The target is a DUF2795 domain-containing protein from Cupriavidus.

Target sequence: MTQKQTDQGKSGSSGKGAAQGGKGGEGGREEPSPIDVQKSLKGIDFPATKDDILSRARDGGASEEVMAELEQLPERDYDSPAEISRELGKLH

Starting minibinder sequence: LKILLRYLIQTVNYLEKIVNDPDKLQDGKNLLEIADVYKDMLIKKAKGSPNAKEIMRIIKRNDRRVKEYEKRVKKLEKALQ

Predicted complex (target, then binder):
């Protein structure tokens, strides 16, 4: 895909108002937002096991990316959403 | 480290959007705790980072926001009693 629009000024900042996206890719898109995780767990009761968390997230509409991250949680009881977030943060 | 910074910022920004919504009081309380978790993890990682000063500035700025929002959430919680 070649675009031949080269109206270059000499001042070095004469770019025409071409809105530019797509450079650098979207490497961060594969990481689910912590907000998406918390929304998928809304209404979960604590204490919760890892299996409870996975089941609630699935019922809450979690994306495949959210589910994949939650599957990395250690097998233990969780007493609060903050404890879940702590373990998820350790993955990064 | 970059991902944890994003997590902190996204958490605090969303908290700002919901801090006055009584229907989201529990969400706000949860996010306050979550922001503190990310802050603590970032402080630990920043100590070993060459960019520690800049990271600490971002952490402190967002921690001040969290403390302000905590006050609003507590006022809302008391008002709903």
């Amino acid at each position: 895909m070649t675009q031949k629009q080269t109206d270059q000024g000499k001042s070095g900042s004469s770019g025409k108002g071409a809105a530019q996206g797509g450079k650098g890719g979207e490497g961060g898109r594969e990481e689910p937002s912590p907000i998406d995780v918390q929304k998928s767990l809304k209404g979960i009761d604590f204490p919760a096991t890892k299996d409870d968390i996975l089941s609630r997230a699935r019922d809450g509409g979690a994306s495949e990316e959210v589910m994949a991250e939650l599957e990395q949680l250690p097998e233990r009881d969780y007493d609060s959403p903050a404890e879940i977030s702590r373990e998820l943060g350790k993955l990064h | 480290l970059k991902i944890l910074l994003r997590y902190l910022i996204q958490t605090v920004n969303y908290l700002e959007k919901i801090v006055n919504d009584p229907d989201k009081l529990q969400d706000g309380k949860n996010l306050l705790e979550i922001a503190d978790v990310y802050k603590d993890m970032l402080i630990k990682k920043a100590k070993g980072s060459p960019n520690a000063k800049e990271i600490m500035r971002i952490i402190k700025r967002n921690d001040r926001r969290v403390k302000e929002y905590e006050k609003r959430v507590k006022k809302l919680e008391k008002a709903l009693q």

All structures and effects described here are computed predictions, and real binding may differ.

The first design changes the binder's L to I at position 31 and E to L at position 33, which is predicted to weaken binding. On the binder's second helix, L31 only grazes target I35, whereas I31 rests against I35 and Q38. However, position 33 loses its faint contact with target A82, and binder I34 leaves target P81. Those losses may outweigh the gain, and the starting design stays.

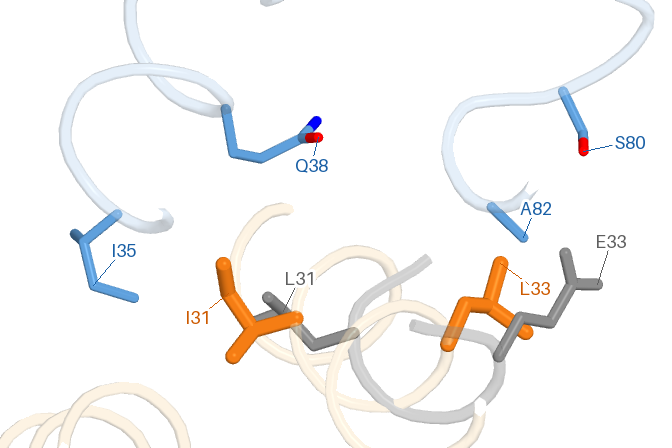
L to I at position 31 and E to L at position 33, with old side chains in gray, new ones in orange, and target I35, Q38, S80 and A82 in blue. Dashes in these pictures mark polar contacts in a single prediction; the text counts only contacts that most of the models share.

Next come R to Q at position 6, Y to V at position 7 and M to Q at position 41. Binding is predicted to weaken sharply, and the binder cannot be placed reliably. R6 had no stable contact, but Y7 lay against target P34 and hydrogen-bonded to H92, while M41 covered target G89 and K90. Valine probably lacks the ring's reach, and glutamine is more polar than methionine.

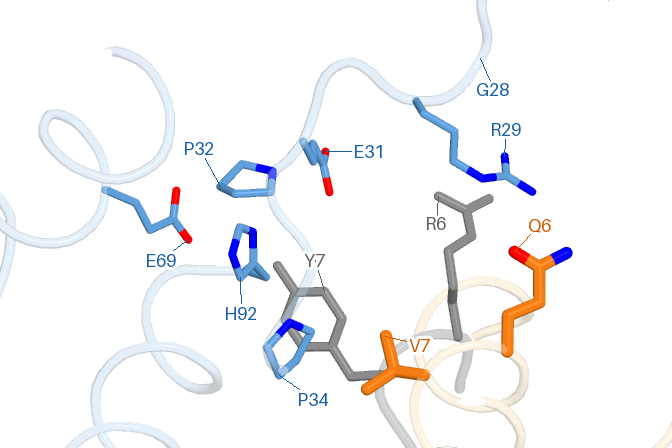
Y to V at position 7 and R to Q at position 6, near target E31, P34 and H92.

Changing R to T at position 6 and V to L at position 37 is predicted to weaken binding. Position 6 remains unengaged, and L37 meets target A82 and R86 just as valine did. Binder E33 settles against A82, but binder I34 loses target P81, so the longer leucine may nudge the second helix.

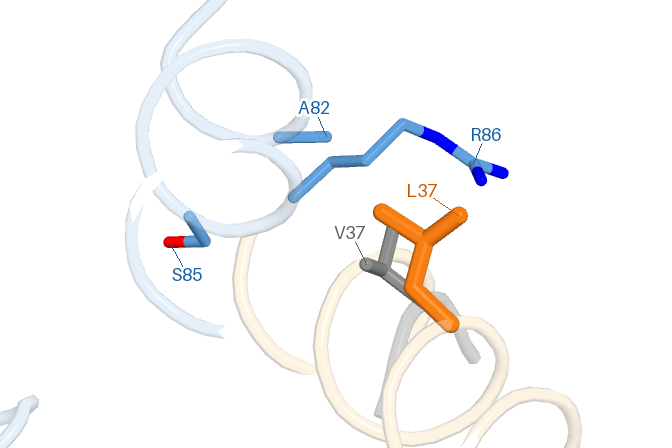
V to L at position 37, beside target A82, S85 and R86.

With Y to W at position 7 and V to A at position 19, predicted binding is about the same, and neither is kept. Tryptophan retains target P34 and H92, reaches L88, and trades the hydrogen bond to H92 for one to the P32 backbone. Binder Y14 loses target K39, perhaps offsetting this. Position 19, in a loop, has no lasting contact either way.

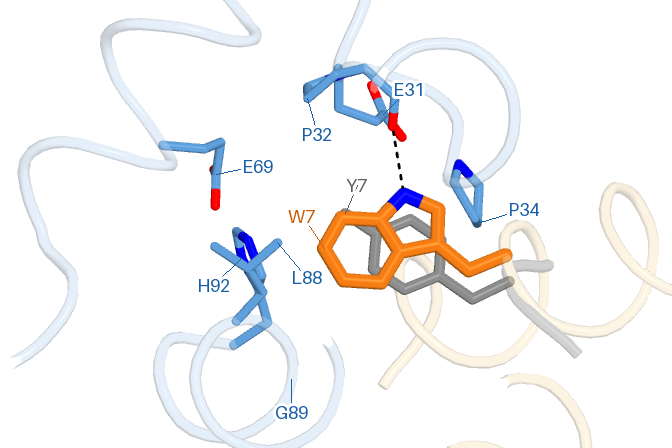
Y to W at position 7, among target P32, P34, L88 and H92.

Another design combines Y to W at position 14, L to Y at position 31 and Y to T at position 38. It is predicted to weaken binding greatly and yields no dependable pose. Binder Y14 and L31 both bordered target I35, where two larger rings could crowd each other. Threonine also removes the ring that met target P34 and S85.

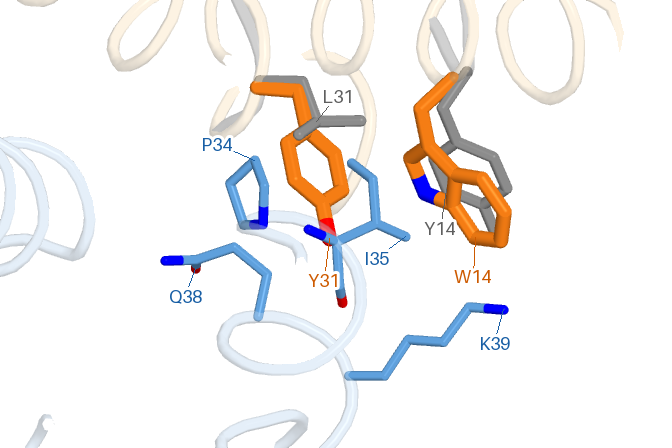
Y to W at position 14 and L to Y at position 31, laid onto the earlier design's pose beside target P34, I35, Q38 and K39.

Together, N to D at position 30, Y to F at position 38 and K to R at position 45 are predicted to strengthen binding. D30 still touches target P81, and F38 keeps target P34 and S85, suggesting that the tyrosine hydroxyl is dispensable. Where K45 hydrogen-bonded to the target backbone at H92, arginine's broad tip reaches the backbone of both G89 and H92. That may help, though no mutation is tested alone. All three carry forward in the best design so far.

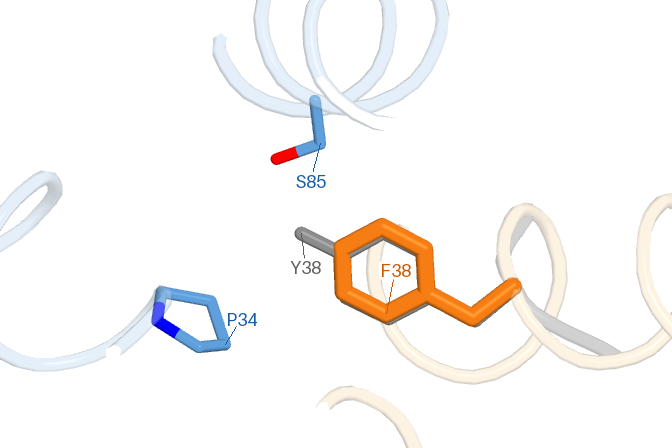
Y to F at position 38, next to target P34 and S85.

On this new background, Y to N at position 7 and Y to V at position 14 are predicted to weaken binding severely. The binder's placement becomes uncertain. Y7 had contacted target P34 and hydrogen-bonded to E69 and H92, while Y14 lay across target I35 and K39. The smaller replacements probably leave the first helix too little surface to offer.

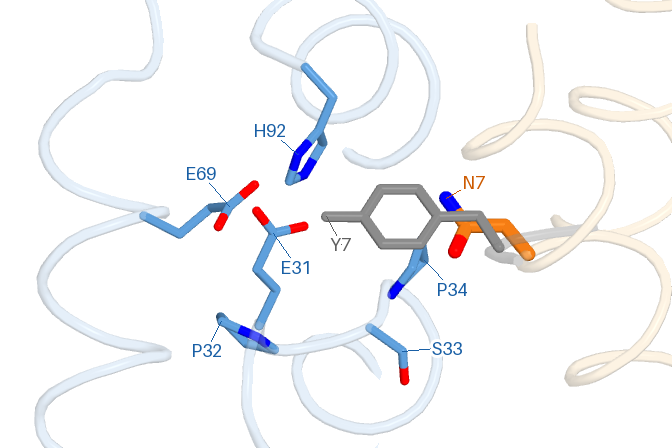
Y to N at position 7, with target P34, E69 and H92.

Binding is predicted to weaken with T to V at position 11 and R to L at position 45. V11 firms up a marginal contact with target P34, and binder L31 closes on target I35. Leucine's side chain cannot donate hydrogen bonds, though, and losing those to the target backbone at G89 and H92 is the likely cost.

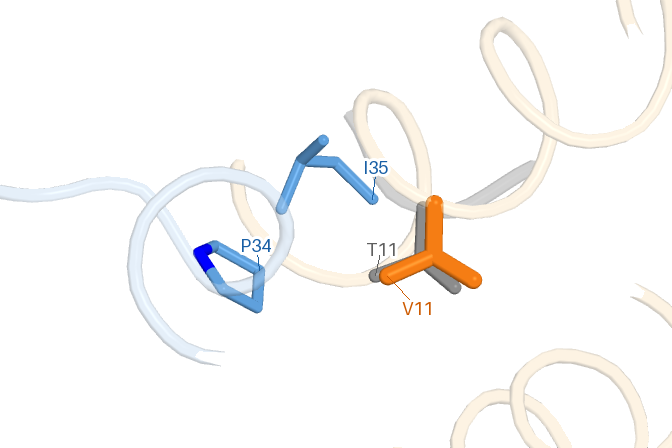
T to V at position 11, by target P34 and I35.

Swapping I to N at position 3 and Y to W at position 14 is predicted to weaken binding substantially. N3 keeps target H92 but loses E31, and binder Y7 loses its hydrogen bond to target E69. W14 retains target I35 and K39. These modest contact changes do not fully explain so large a drop.

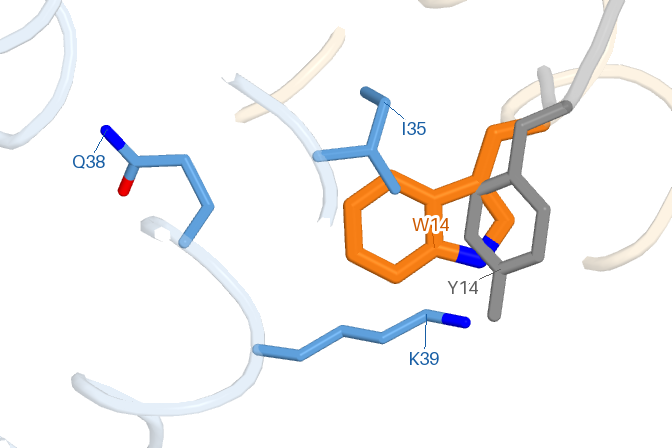
Y to W at position 14, alongside target I35, Q38 and K39.

The next design carries I to A at position 3, D to L at position 30 and L to M at position 31, and is predicted to weaken binding. L30 adds target Q38 to its P81 contact, while M31 only skims the surface. The short A3 no longer reaches target E31, and binder I34 loses P81, which may cost more than leucine adds.

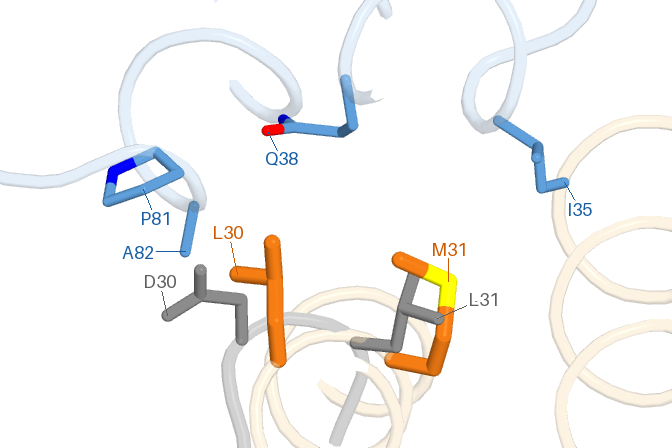
D to L at position 30 and L to M at position 31, near target I35, Q38, P81 and A82.

Pairing Q to L at position 10 with F to L at position 38 is predicted to weaken binding markedly. Position 10 is peripheral before and after, but L38 loses the ring's contacts with target P34 and S85. Flat aromatic rings often sit well against proline, so hydrophobicity alone seems insufficient here.

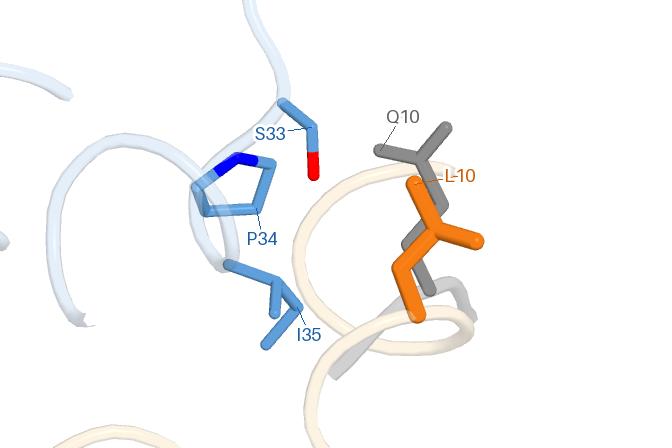
Q to L at position 10, beside target S33, P34 and I35.

With I to R at position 3 and Y to W at position 7, binding is predicted to weaken. R3 forms salt bridges with target E31 and E69 and a hydrogen bond to H92. W7 gives up tyrosine's hydrogen bonds but reaches target L88 and the P32 backbone, and binder R6 and Q10 gain contacts too. This richer network does not explain the result, although pulling charged groups out of water can cost more than salt bridges repay.

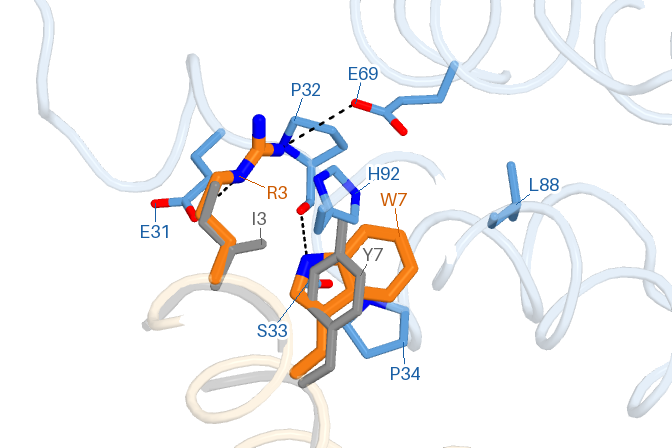
Y to W at position 7 and I to R at position 3, among target E31, P34, E69, L88 and H92.

Combining Y to W at position 7 with E to R at position 70 is predicted to strengthen binding. Tyrosine's hydrogen bonds disappear, but the larger ring spreads over target E31, P34, L88 and H92, and binder L31 settles against target I35. Position 70, on the third helix, makes no stable contact before or after. Broader packing may help, but the earlier tryptophan designs brought no gain, so the charge reversal or the surrounding residues may matter too. This becomes the best design so far.

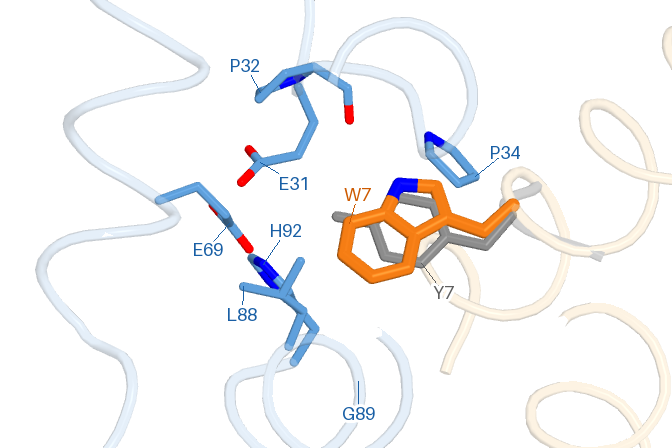
Y to W at position 7, with target E31, P34, L88 and H92.

A design with L to K at position 4 and E to Y at position 33 is predicted to weaken binding drastically, leaving no trustworthy pose. L4 sat against target G89, where the absent side chain lets a nonpolar group approach closely and a charged lysine may fit poorly. E33 only brushed target A82, but a bulky ring there could also interfere.

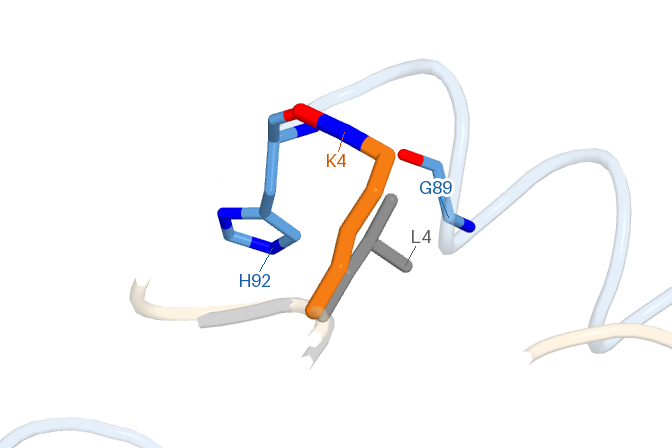
L to K at position 4, next to target G89 and H92.

Predicted binding hardly moves with Q to M at position 10 and T to V at position 11. Glancing contacts become fuller ones, M10 with target S33 and V11 with target P34, while binder I34 loses target Q38. The changes may cancel, and neither mutation is kept.

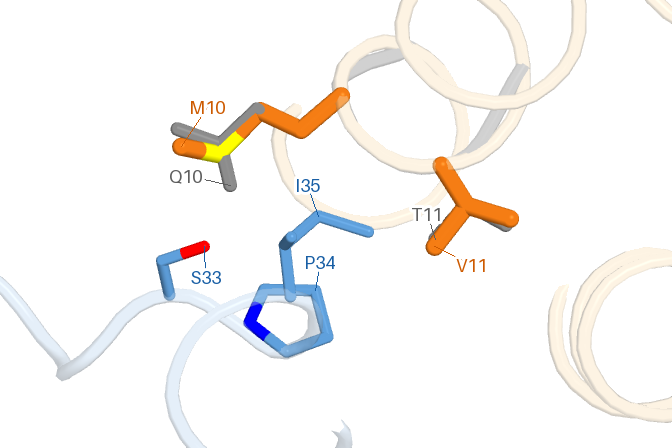
Q to M at position 10 and T to V at position 11 near target S33, P34 and I35, with the old binder laid onto the new pose.

Mutating the binder's K to R at position 39 and K to R at position 71 is predicted to leave binding essentially unchanged. Both preserve the positive charge, and neither position engages the target before or after. The best design so far stands.

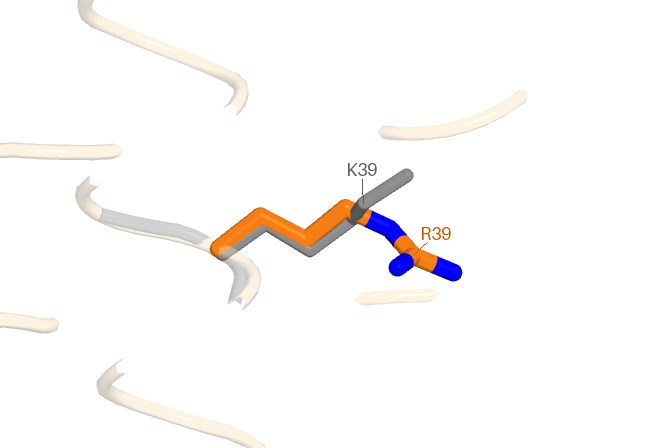
K to R at binder position 39, with no target residue close enough to draw.

The best design overall is predicted to bind more strongly than the start. It carries Y to W at position 7, N to D at position 30, Y to F at position 38, K to R at position 45 and E to R at position 70.

Final sequence: LKILLRWLIQTVNYLEKIVNDPDKLQDGKDLLEIADVFKDMLIKRAKGSPNAKEIMRIIKRNDRRVKEYRKRVKKLEKALQ

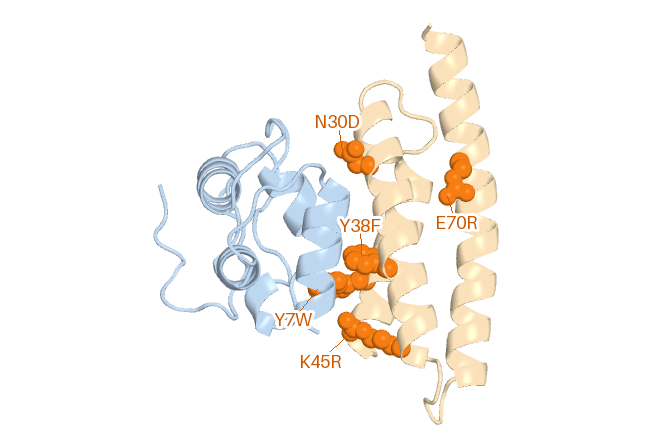
The final complex, with the target in pale blue, the binder in pale orange and the mutated side chains as orange spheres.

For this target, the predictions favor nonpolar and aromatic side chains along two binder helices. On the first, they favor I3 against target E31 and H92, L4 against target G89, a large ring at position 7 over target P34 and H92, and Y14 across target I35 and K39. On the second, an aromatic ring at position 38 also meets target P34, while hydrophobic I34, V37 and M41 follow the target helix from P81 to K90. Polar contacts flank that strip: binder D27 pairs with target K42, and binder R45 donates hydrogen bonds to the target backbone at G89 and H92.

Because mutations came in groups, the warnings are inferences. The predictions disfavor shrinking the aromatic residues, replacing I3 or L4 with small or polar side chains, removing the hydrogen bond donor at position 45, and drawing binder I34 away from target P81. Extra contacts, even salt bridges, do not by themselves improve predicted binding.